# Side-chain replacements in a minibinder against Mucin-5AC

The target was Mucin-5AC from Lachnospiraceae, possibly a single domain of the protein.

Target sequence: MKQLAEIKVGSTVIIGGMAWNVLAQEEGKTLCIADTILEKRAFDDGGSNDWKKSSLRERLNGKFLNALYEELKAKGIGQDAILEQIQDLTTDDGLKDYGSSTDKVFLLTCEQYRQYRKYMRDVHDWWWLITADSTINNFARIVGTDGTLGDGYAYGGNSGVRPACAFSSSIKVDEEEE

Starting binder sequence: MFTPEDFNRLSSDPELLEEFLDIAAEDYFPDDPELIRILRDAFYFSWRAHVERAERALADPEVFAGYEAAVEEVRRLR

Predicted complex (target, then binder):
């Protein structure tokens, strides 16, 4: 086991019983995304593309986060190992009406996807980003099957969920072998 | 136009979607396989291009009436 701070960007690590791609190392903080799509769900059951109001946000920071905490606890790792992350919710067309969110579990923005996609497993399926297309429609941005960016209708229940977390870089982890 | 509840149900449950499409194809649109594909793509992918194409098809009141009737039959099944 190594400290997470020692893991090279682009590597895959096991945290909380699941695999994560390491996207960035910052002071004390390691940005990760789930190695695979974990489930298929709507962005919001009510059709909002505003992450702050979404049922997906609620699920990821409720049931999913609690399960992740239980797996960490079994390894003697406290809840403070999962850090809060501020995500910019500026729409893809540049509107700032949705502001930002602060969460322990989130999705990548379109900008973060563009920046970090080279460090991620190519899953060849479509999955949600946090970025709304605009405030005047019901689309959220998705990564398509070919890795290009597109729009999913927020009510759509057949798009993948690939959560992201910022972990404390001081935790000890196992690296997944290639 | 799509209601959130119906869209979420049909896009989340592949068996229910196929049941809806069978009803629509057999009972309401027997001569329009293209409409059935348009509806399937809208619910299955939920991507903007597919959803907008379905919305354009449903803008015809007679098409929308058939769609709504098919949805209502599925609601009664579950």
């Amino acid at each position: 086991m190594k400290q997470l701070a020692e893991i090279k960007v682009g590597s895959t690590v096991i945290i909380g019983g699941m695999a994560w791609n390491v996207l960035a190392q910052e002071e004390g903080k390691t940005l990760c995304i789930a190695d695979t799509i974990l489930e298929k769900r709507a962005f919001d059951d009510g059709g909002s593309n505003d992450w702050k109001k979404s049922s997906l946000r609620e699920r990821l920071n409720g049931k999913f986060l609690n399960a992740l905490y239980e797996e960490l606890k079994a390894k003697g790792i406290g809840q403070d190992a999962i850090l809060e992350q501020i995500q910019d919710l500026t729409t893809d067309d540049g509107l700032k009406d949705y502001g930002s969110s602060t969460d322990k579990v989130f999705l990548l923005t379109c900008e973060q996807y563009r920046q970090y996609r080279k460090y991620m497993r190519d899953v060849h399926d479509w999955w949600w980003l946090i970025t709304a297309d605009s405030t005047i429609n019901n689309f959220a941005r998705i990564v398509g099957t070919d890795g290009t960016l597109g729009d999913g209708y927020a009510y759509g229940g057949n798009s993948g969920v690939r959560p992201a977390c910022a972990f404390s870089s001081s935790i000890k982890v196992d690296e997944e072998e290639e | 136009m799509f209601t959130p509840e119906d869209f979420n149900r049909l896009s989340s449950d592949p068996e229910l979607l196929e049941e809806f499409l069978d009803i629509a194809a057999e009972d309401y649109f027997p001569d329009d396989p293209e409409l059935i594909r348009i509806l399937r793509d809208a619910f299955y992918f939920s991507w903007r291009a597919h959803v907008e194409r379905a919305e354009r098809a449903l803008a015809d009141p007679e098409v929308f009436a058939g769609y709504e009737a098919a949805v209502e039959e599925v609601r009664r099944l579950r």

All structures and binding effects described here were computationally predicted, and none was measured in a laboratory.

## Mutant 1

The starting binder received Pro4→Ile, Asn8→Val, Trp47→Asn and Arg48→Lys. In helix 1, Pro4 had rested against target Gly46 and Tyr155, and Asn8 had hydrogen-bonded to the Tyr155 backbone. The loop residue Trp47 had covered target Trp126 and Ile142. Arg48, in helix 4, had formed salt bridges with target Asp133 and Asp151, lain against Phe139 and bonded backbone to backbone with Asp151.

The predicted effect was strongly negative, and the starting design remained the current lead. No reliable binding arrangement emerged. Lysine keeps arginine's charge but lacks its flat, multiply bonding head, and asparagine offers little hydrophobic surface, although no single replacement could be blamed.

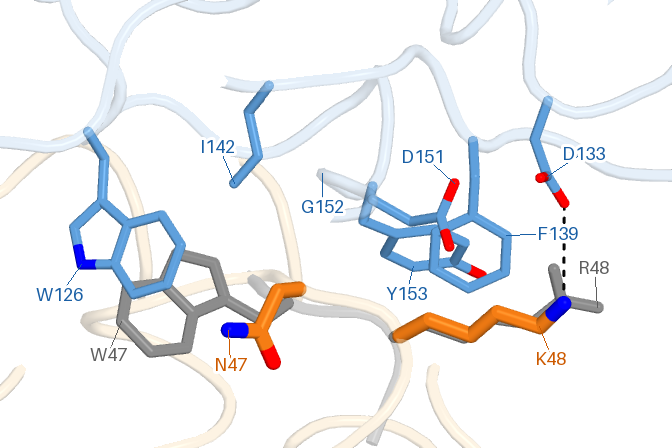
Arg48→Lys and Trp47→Asn near target Trp126, Asp133, Ile142 and Asp151, with old side chains gray, new ones orange and target residues blue. Dashes in these pictures mark polar contacts in a single prediction; a bond that most other predictions lack is treated as absent in the text.

## Mutant 2

Asp22→Glu altered a helix 2 residue with no lasting target contact. Ser46→Gly altered a loop residue whose backbone hydrogen-bonded to that of target Tyr153.

This mutant outperformed the starting design in silico and became the current lead. Gly46 kept the bond, Glu22 stayed uninvolved, and binder Phe45 gained a backbone hydrogen bond to target Trp126. Glycine's conformational freedom may have let the loop settle better, but the replacements were not tested separately.

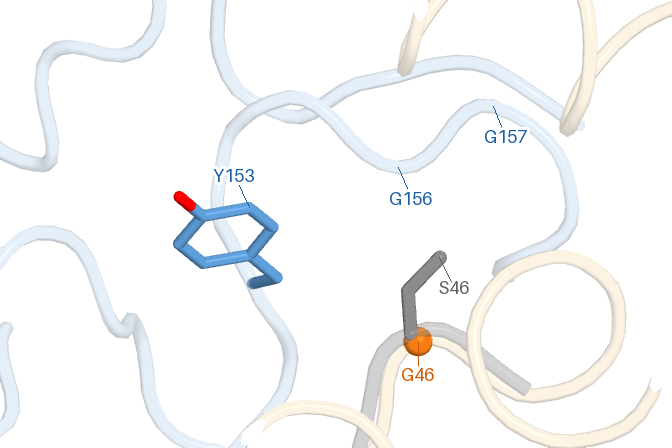
Ser46→Gly beside target Tyr153, Gly156 and Gly157.

## Mutant 3

Tyr44→Glu was combined with Trp47→Thr. Both original rings had leaned on target Trp126. Tyr44, in helix 3, had also hydrogen-bonded through its backbone to target Asn158, while Trp47 had reached Ile142.

The pair was predicted to be severely damaging and was dropped. The binder could not be placed with confidence, plausibly because a carboxylate and a small polar side chain cover a hydrophobic patch poorly.

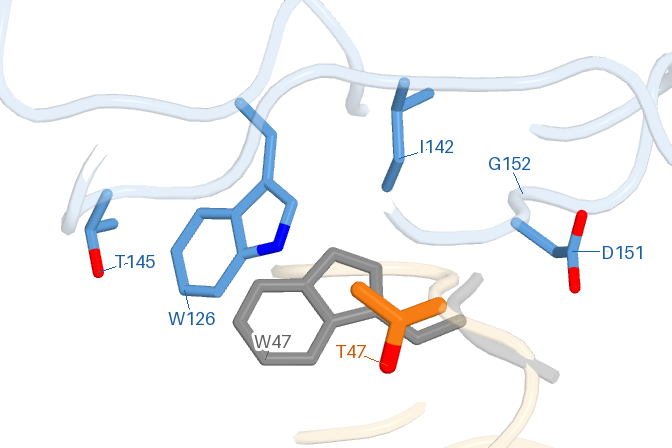
Trp47→Thr near target Trp126 and Ile142.

## Mutant 4

The replacements were Phe7→Tyr, Asn8→His, Ser12→Phe and Phe45→Ile. Phe7 had nestled against target Tyr153, Tyr155 and Gly156, Asn8 had bonded to the Tyr155 backbone, and Ser12 had grazed Gly157. Phe45 had both packed against and bonded to target Trp126.

The mutant was expected to be a much weaker binder, so the current lead stood. Its position on the target was uncertain. Larger side chains along helix 1 may have crowded the target's glycine-rich loop, and isoleucine may have matched Trp126 less well than a ring.

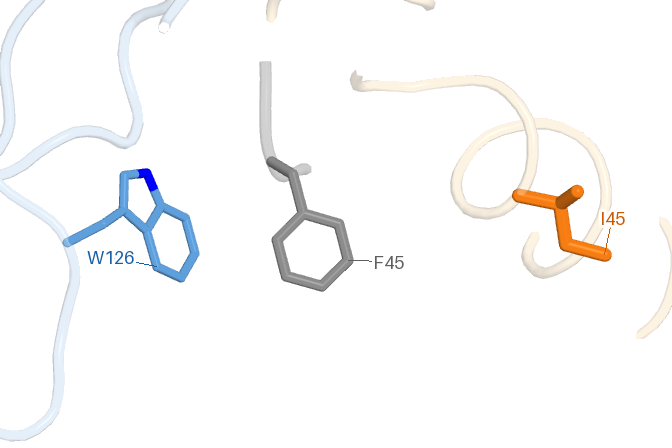
Phe45→Ile beside target Trp126, with the mutant superimposed on the earlier design's pose.

## Mutant 5

This mutant carried Phe7→Trp, Ser11→Lys, Phe45→Leu and Arg48→Ala. Phe7 had contacted target Tyr153, Tyr155 and Gly156, and Ser11 had sat against Gly156 while hydrogen-bonding to the Gly157 backbone. Phe45 had engaged target Trp126, and Arg48 had paired with Asp133 and Asp151.

Binding was predicted to be far weaker, and nothing was retained. No dependable complex was obtained. Alanine cannot form salt bridges and lysine is long for serine's close approach, so several losses may have added up.

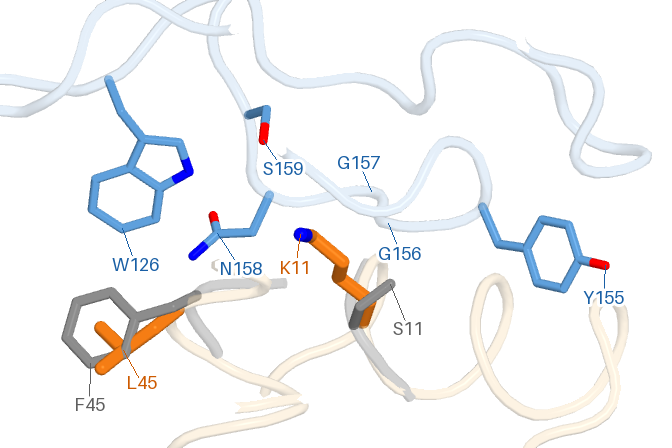
Phe45→Leu and Ser11→Lys near target Trp126, Gly156 and Gly157, superimposed on the earlier design's pose.

## Mutant 6

Tyr44→His, Gly46→Ser and Trp47→Leu were introduced with Arg56→Glu. Tyr44 had contacted target Trp126 and Asn158, Gly46 had bonded to Tyr153, and Trp47 had spanned Trp126 and Ile142. Arg56, in helix 4, had no regular partner on the target.

In silico, the mutant underperformed the current lead by a wide margin and was set aside. His44 and Ser46 kept their backbone bonds, and Leu47 still touched Ile142. However, positions 44 and 47 no longer packed against Trp126, and Phe45 lost its hydrogen bond to it. Disengagement from this tryptophan was a likely cause.

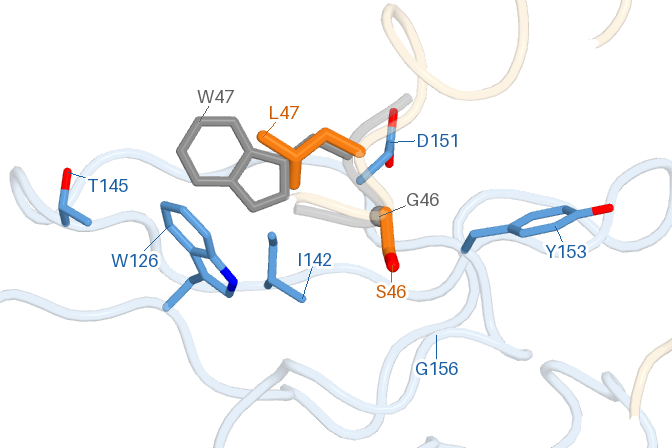
Trp47→Leu and Gly46→Ser near target Trp126, Ile142 and Tyr153.

## Mutant 7

Pro4→Gly was tested alone. The proline, early in helix 1, had rested on target Gly46 and Tyr155.

The replacement was predicted to be advantageous, and this mutant became the current lead. Gly4 only brushed Tyr155, but binder Asn8 now packed against target Asp45. Removing the rigid ring may have let the helix seat differently, and proline's own contacts appeared dispensable.

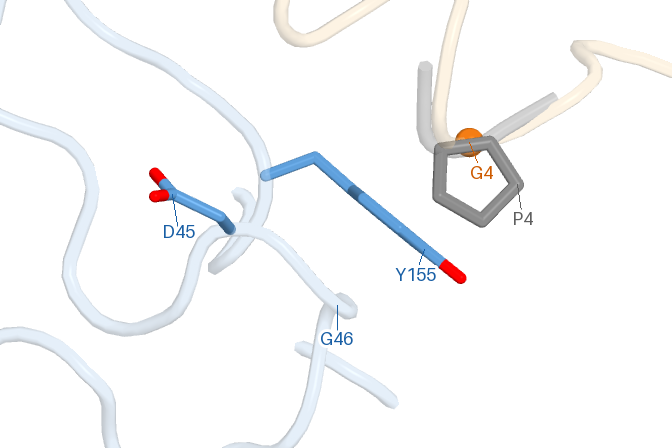
Pro4→Gly near target Asp45, Gly46 and Tyr155.

## Mutant 8

Asn8→Leu was paired with Arg48→Pro. In the current lead, Asn8 hydrogen-bonded to target Asp45 and the Tyr155 backbone, while Arg48 engaged Asp133, Phe139 and Asp151.

A much weaker binder was expected, and the pair was discarded. The prediction did not settle on a bound position. Leucine's side chain cannot hydrogen-bond, and proline has neither a charge nor a backbone NH, so both sites probably lost polar interactions.

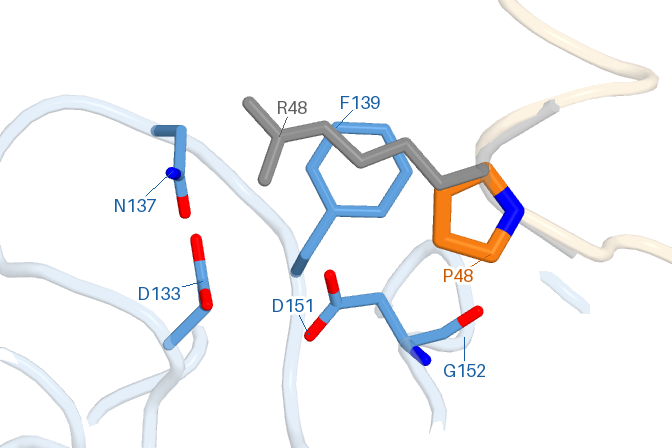
Arg48→Pro near target Asp133, Phe139 and Asp151, superimposed on the earlier design's pose.

## Mutant 9

Glu5→Asp and Ser11→Ala each trimmed a side chain in helix 1. Glu5 had made marginal contact with target Tyr155, whereas Ser11 had adjoined Gly156 and bonded to the Gly157 backbone.

The predicted effect was sharply negative, leaving the current lead in place. No trustworthy interface was found. Alanine lacks serine's hydroxyl, which made the Gly157 bond the likelier loss, although Asp5 could have contributed.

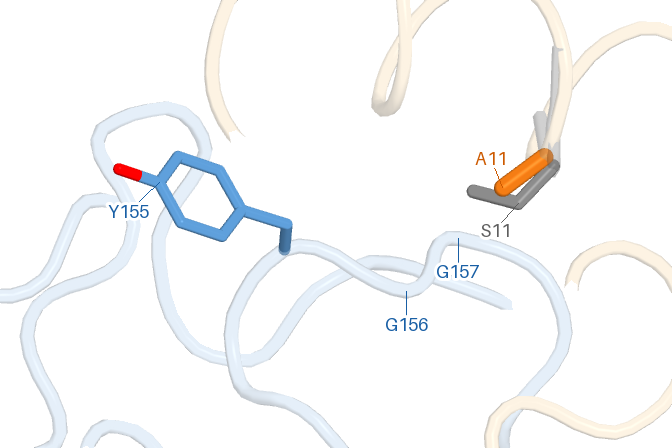
Ser11→Ala beside target Tyr155, Gly156 and Gly157, superimposed on the earlier design's pose.

## Mutant 10

Ser11→Val accompanied Arg48→Pro, Ala49→Pro and Ala59→Arg in helix 4. Ser11 had bonded to target Gly157 and Arg48 to Asp133 and Asp151. Neither alanine had consistently touched the target.

This combination was predicted to bind much more weakly and was not kept. Its docking was unresolved. Removing both the serine hydroxyl and the arginine charge was a plausible cause, and adjacent prolines may also have distorted the start of the helix.

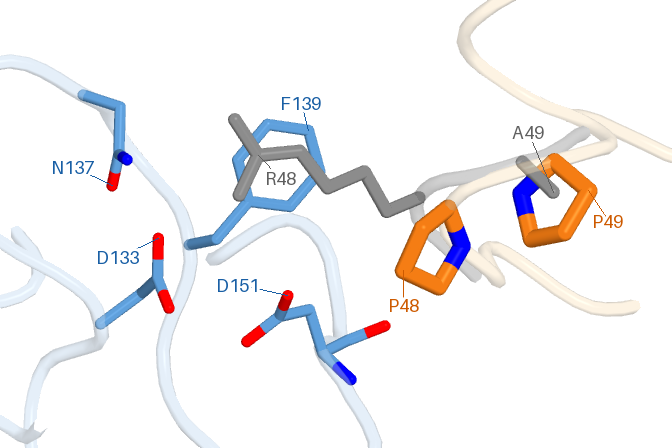
Arg48→Pro and Ala49→Pro near target Asp133, Phe139 and Asp151, superimposed on the earlier design's pose.

## Mutant 11

Glu68→Arg reversed a charge in helix 5, at a position with no persistent target contact.

The mutant underperformed markedly in silico, and the current lead was unchanged. Arg68 also stayed off the target, yet the backbone bond from binder Phe45 to target Trp126 disappeared. The contacts did not explain this distant effect.

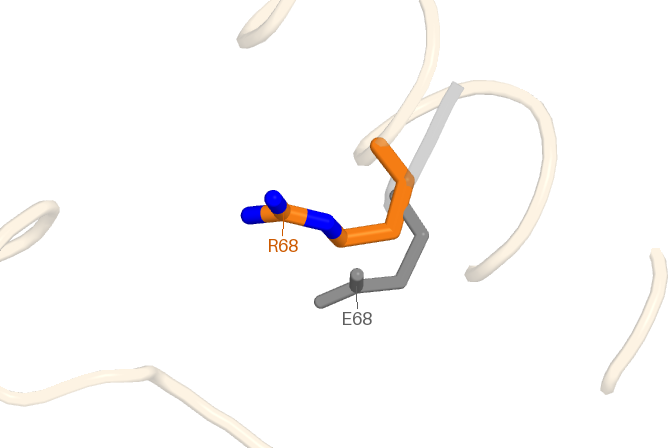
Glu68→Arg, with no target residue close enough to be drawn.

## Mutant 12

The replacements were Asn8→Ser, Phe45→Gly, Trp47→Thr and Phe64→Gln. Asn8 had bonded to target Asp45 and Tyr155, Phe45 and Trp47 had lain against Trp126, and Trp47 had also met Ile142. Phe64, in helix 5, had no stable target contact.

Together they were predicted to be highly damaging, and none was adopted. No convincing binding mode remained. Stripping aromatic surface from around Trp126 probably mattered, and serine may have been too short to stand in for asparagine.

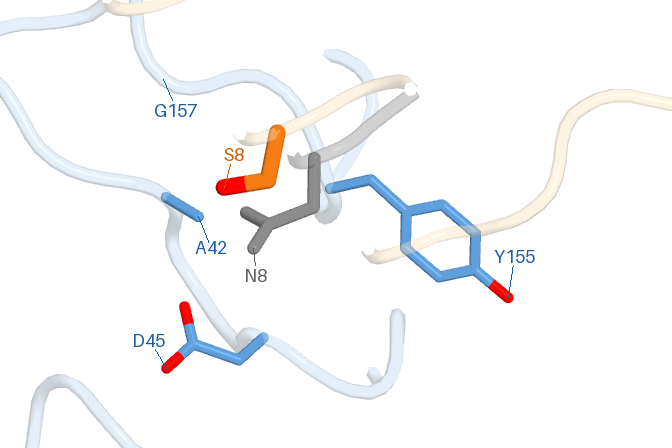
Asn8→Ser near target Asp45, Tyr155 and Gly157.

## Mutant 13

Trp47→Leu was combined with Val51→Phe. Trp47 had covered target Trp126 and Ile142, and Val51, in helix 4, had abutted Tyr153.

The mutant was expected to bind far more weakly than the current lead and was abandoned. It could not be reliably positioned. Both sites stayed hydrophobic, which suggested a problem of shape, perhaps too little room for phenylalanine beside Tyr153.

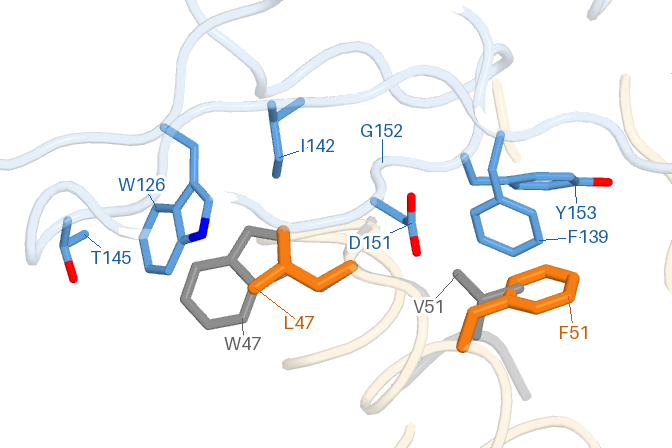
Trp47→Leu and Val51→Phe near target Trp126, Phe139, Ile142 and Tyr153.

## Mutant 14

Glu55→Asp shortened a helix 4 side chain that had lightly touched target Tyr153.

The predicted effect was large and negative, so Glu55 stayed. Asp55 made no lasting contact, and binder Phe45 lost its backbone bond to target Trp126. Aspartate favors helices less than glutamate does, which may have mattered, since so faint a contact hardly accounted for the result.

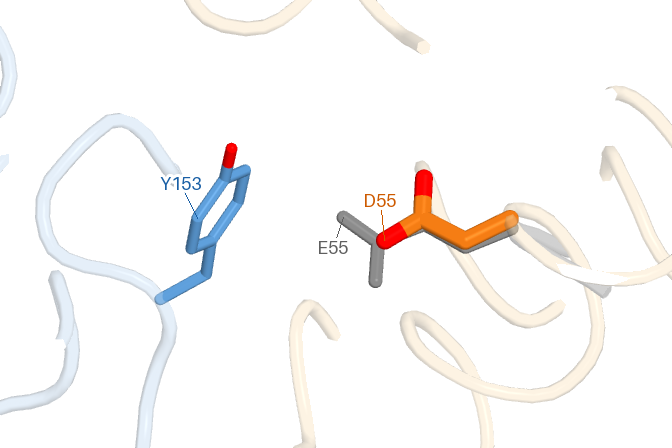
Glu55→Asp beside target Tyr153.

## Mutant 15

Gly46→Ile placed a branched side chain on the binder loop residue that bonded backbone to backbone with target Tyr153.

On its own, this replacement was predicted to be severely damaging, and glycine was kept. No credible complex resulted. Glycine and serine had both supported the bond, so isoleucine was probably too bulky or too conformationally restricted for such close backbone pairing.

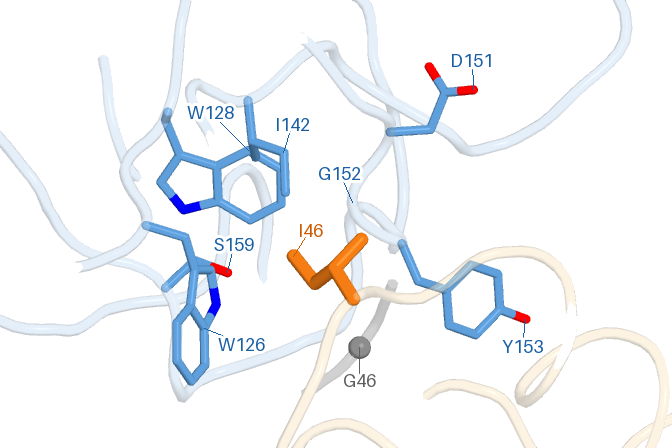
Gly46→Ile near target Trp126, Gly152 and Tyr153, superimposed on the earlier design's pose.

## Mutant 16

Thr3→Asp, Glu5→Lys, Trp47→Leu and Ala49→Pro were made together. Thr3, just before helix 1, and Ala49 had no sustained target contact. Glu5 had skimmed target Tyr155, and Trp47 had packed against Trp126 and Ile142.

The mutant was predicted to bind more tightly and became the current lead. Leu47 contacted both Trp126 and Ile142, Lys5 only skimmed Tyr155, and Asp3 and Pro49 stayed clear of the target. Binder Asn8 lost its hydrogen bond to target Asp45. The contacts did not explain the gain, though aspartate before a helix and proline in a first turn can stabilize helix starts. Leu47 and Pro49 had also appeared in underperforming mutants, so their effects may have depended on the accompanying replacements.

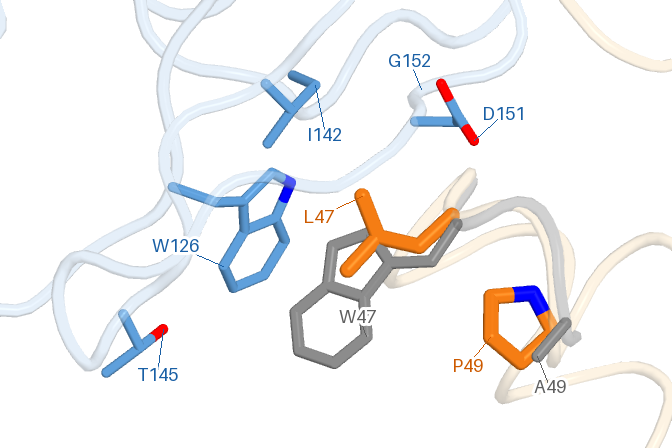
Trp47→Leu and Ala49→Pro near target Trp126, Ile142 and Asp151.

## Final design and what the predictions favor

Mutant 16 was the best design overall and far outperformed the starting binder in silico, with a confidently modelled interface. It carried Thr3→Asp, Pro4→Gly, Glu5→Lys, Asp22→Glu, Ser46→Gly, Trp47→Leu and Ala49→Pro.

Final binder sequence: MFDGKDFNRLSSDPELLEEFLEIAAEDYFPDDPELIRILRDAFYFGLRPHVERAERALADPEVFAGYEAAVEEVRRLR

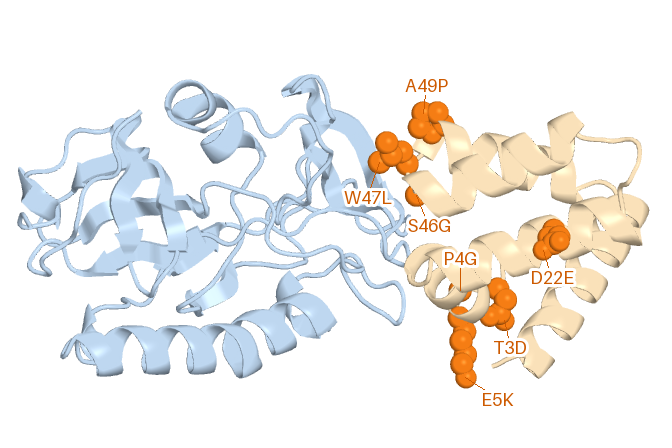
The final complex, with the target pale blue, the binder pale orange and side chains that differ from the start as orange spheres.

In helix 1, the predictions favored Phe7 against target Tyr153, Tyr155 and Gly156, with compact polar residues, Asn8 and Ser11, bonding to the backbones of Tyr155 and Gly157. Glycine was preferred to proline at binder position 4.

Around target Trp126, they favored aromatic Tyr44 and Phe45, plus a sizeable hydrophobic residue at position 47, leucine or tryptophan, that also reached Ile142. Binder position 46 suited a minimal side chain, preferably glycine, for backbone pairing with target Tyr153. Arg48 supplied positive charge to target Asp133 and Asp151 while lying against Phe139, and the modest Val51 fitted beside Tyr153.

The predictions disfavored bulk at position 46 and, less certainly because these changes came in combinations, bulk at 51, small polar residues at 47, and loss of Phe7, Asn8, Ser11 or Arg48. Positions with little or no target contact were not automatically safe, since Glu55→Asp and Glu68→Arg were each predicted to be strongly damaging.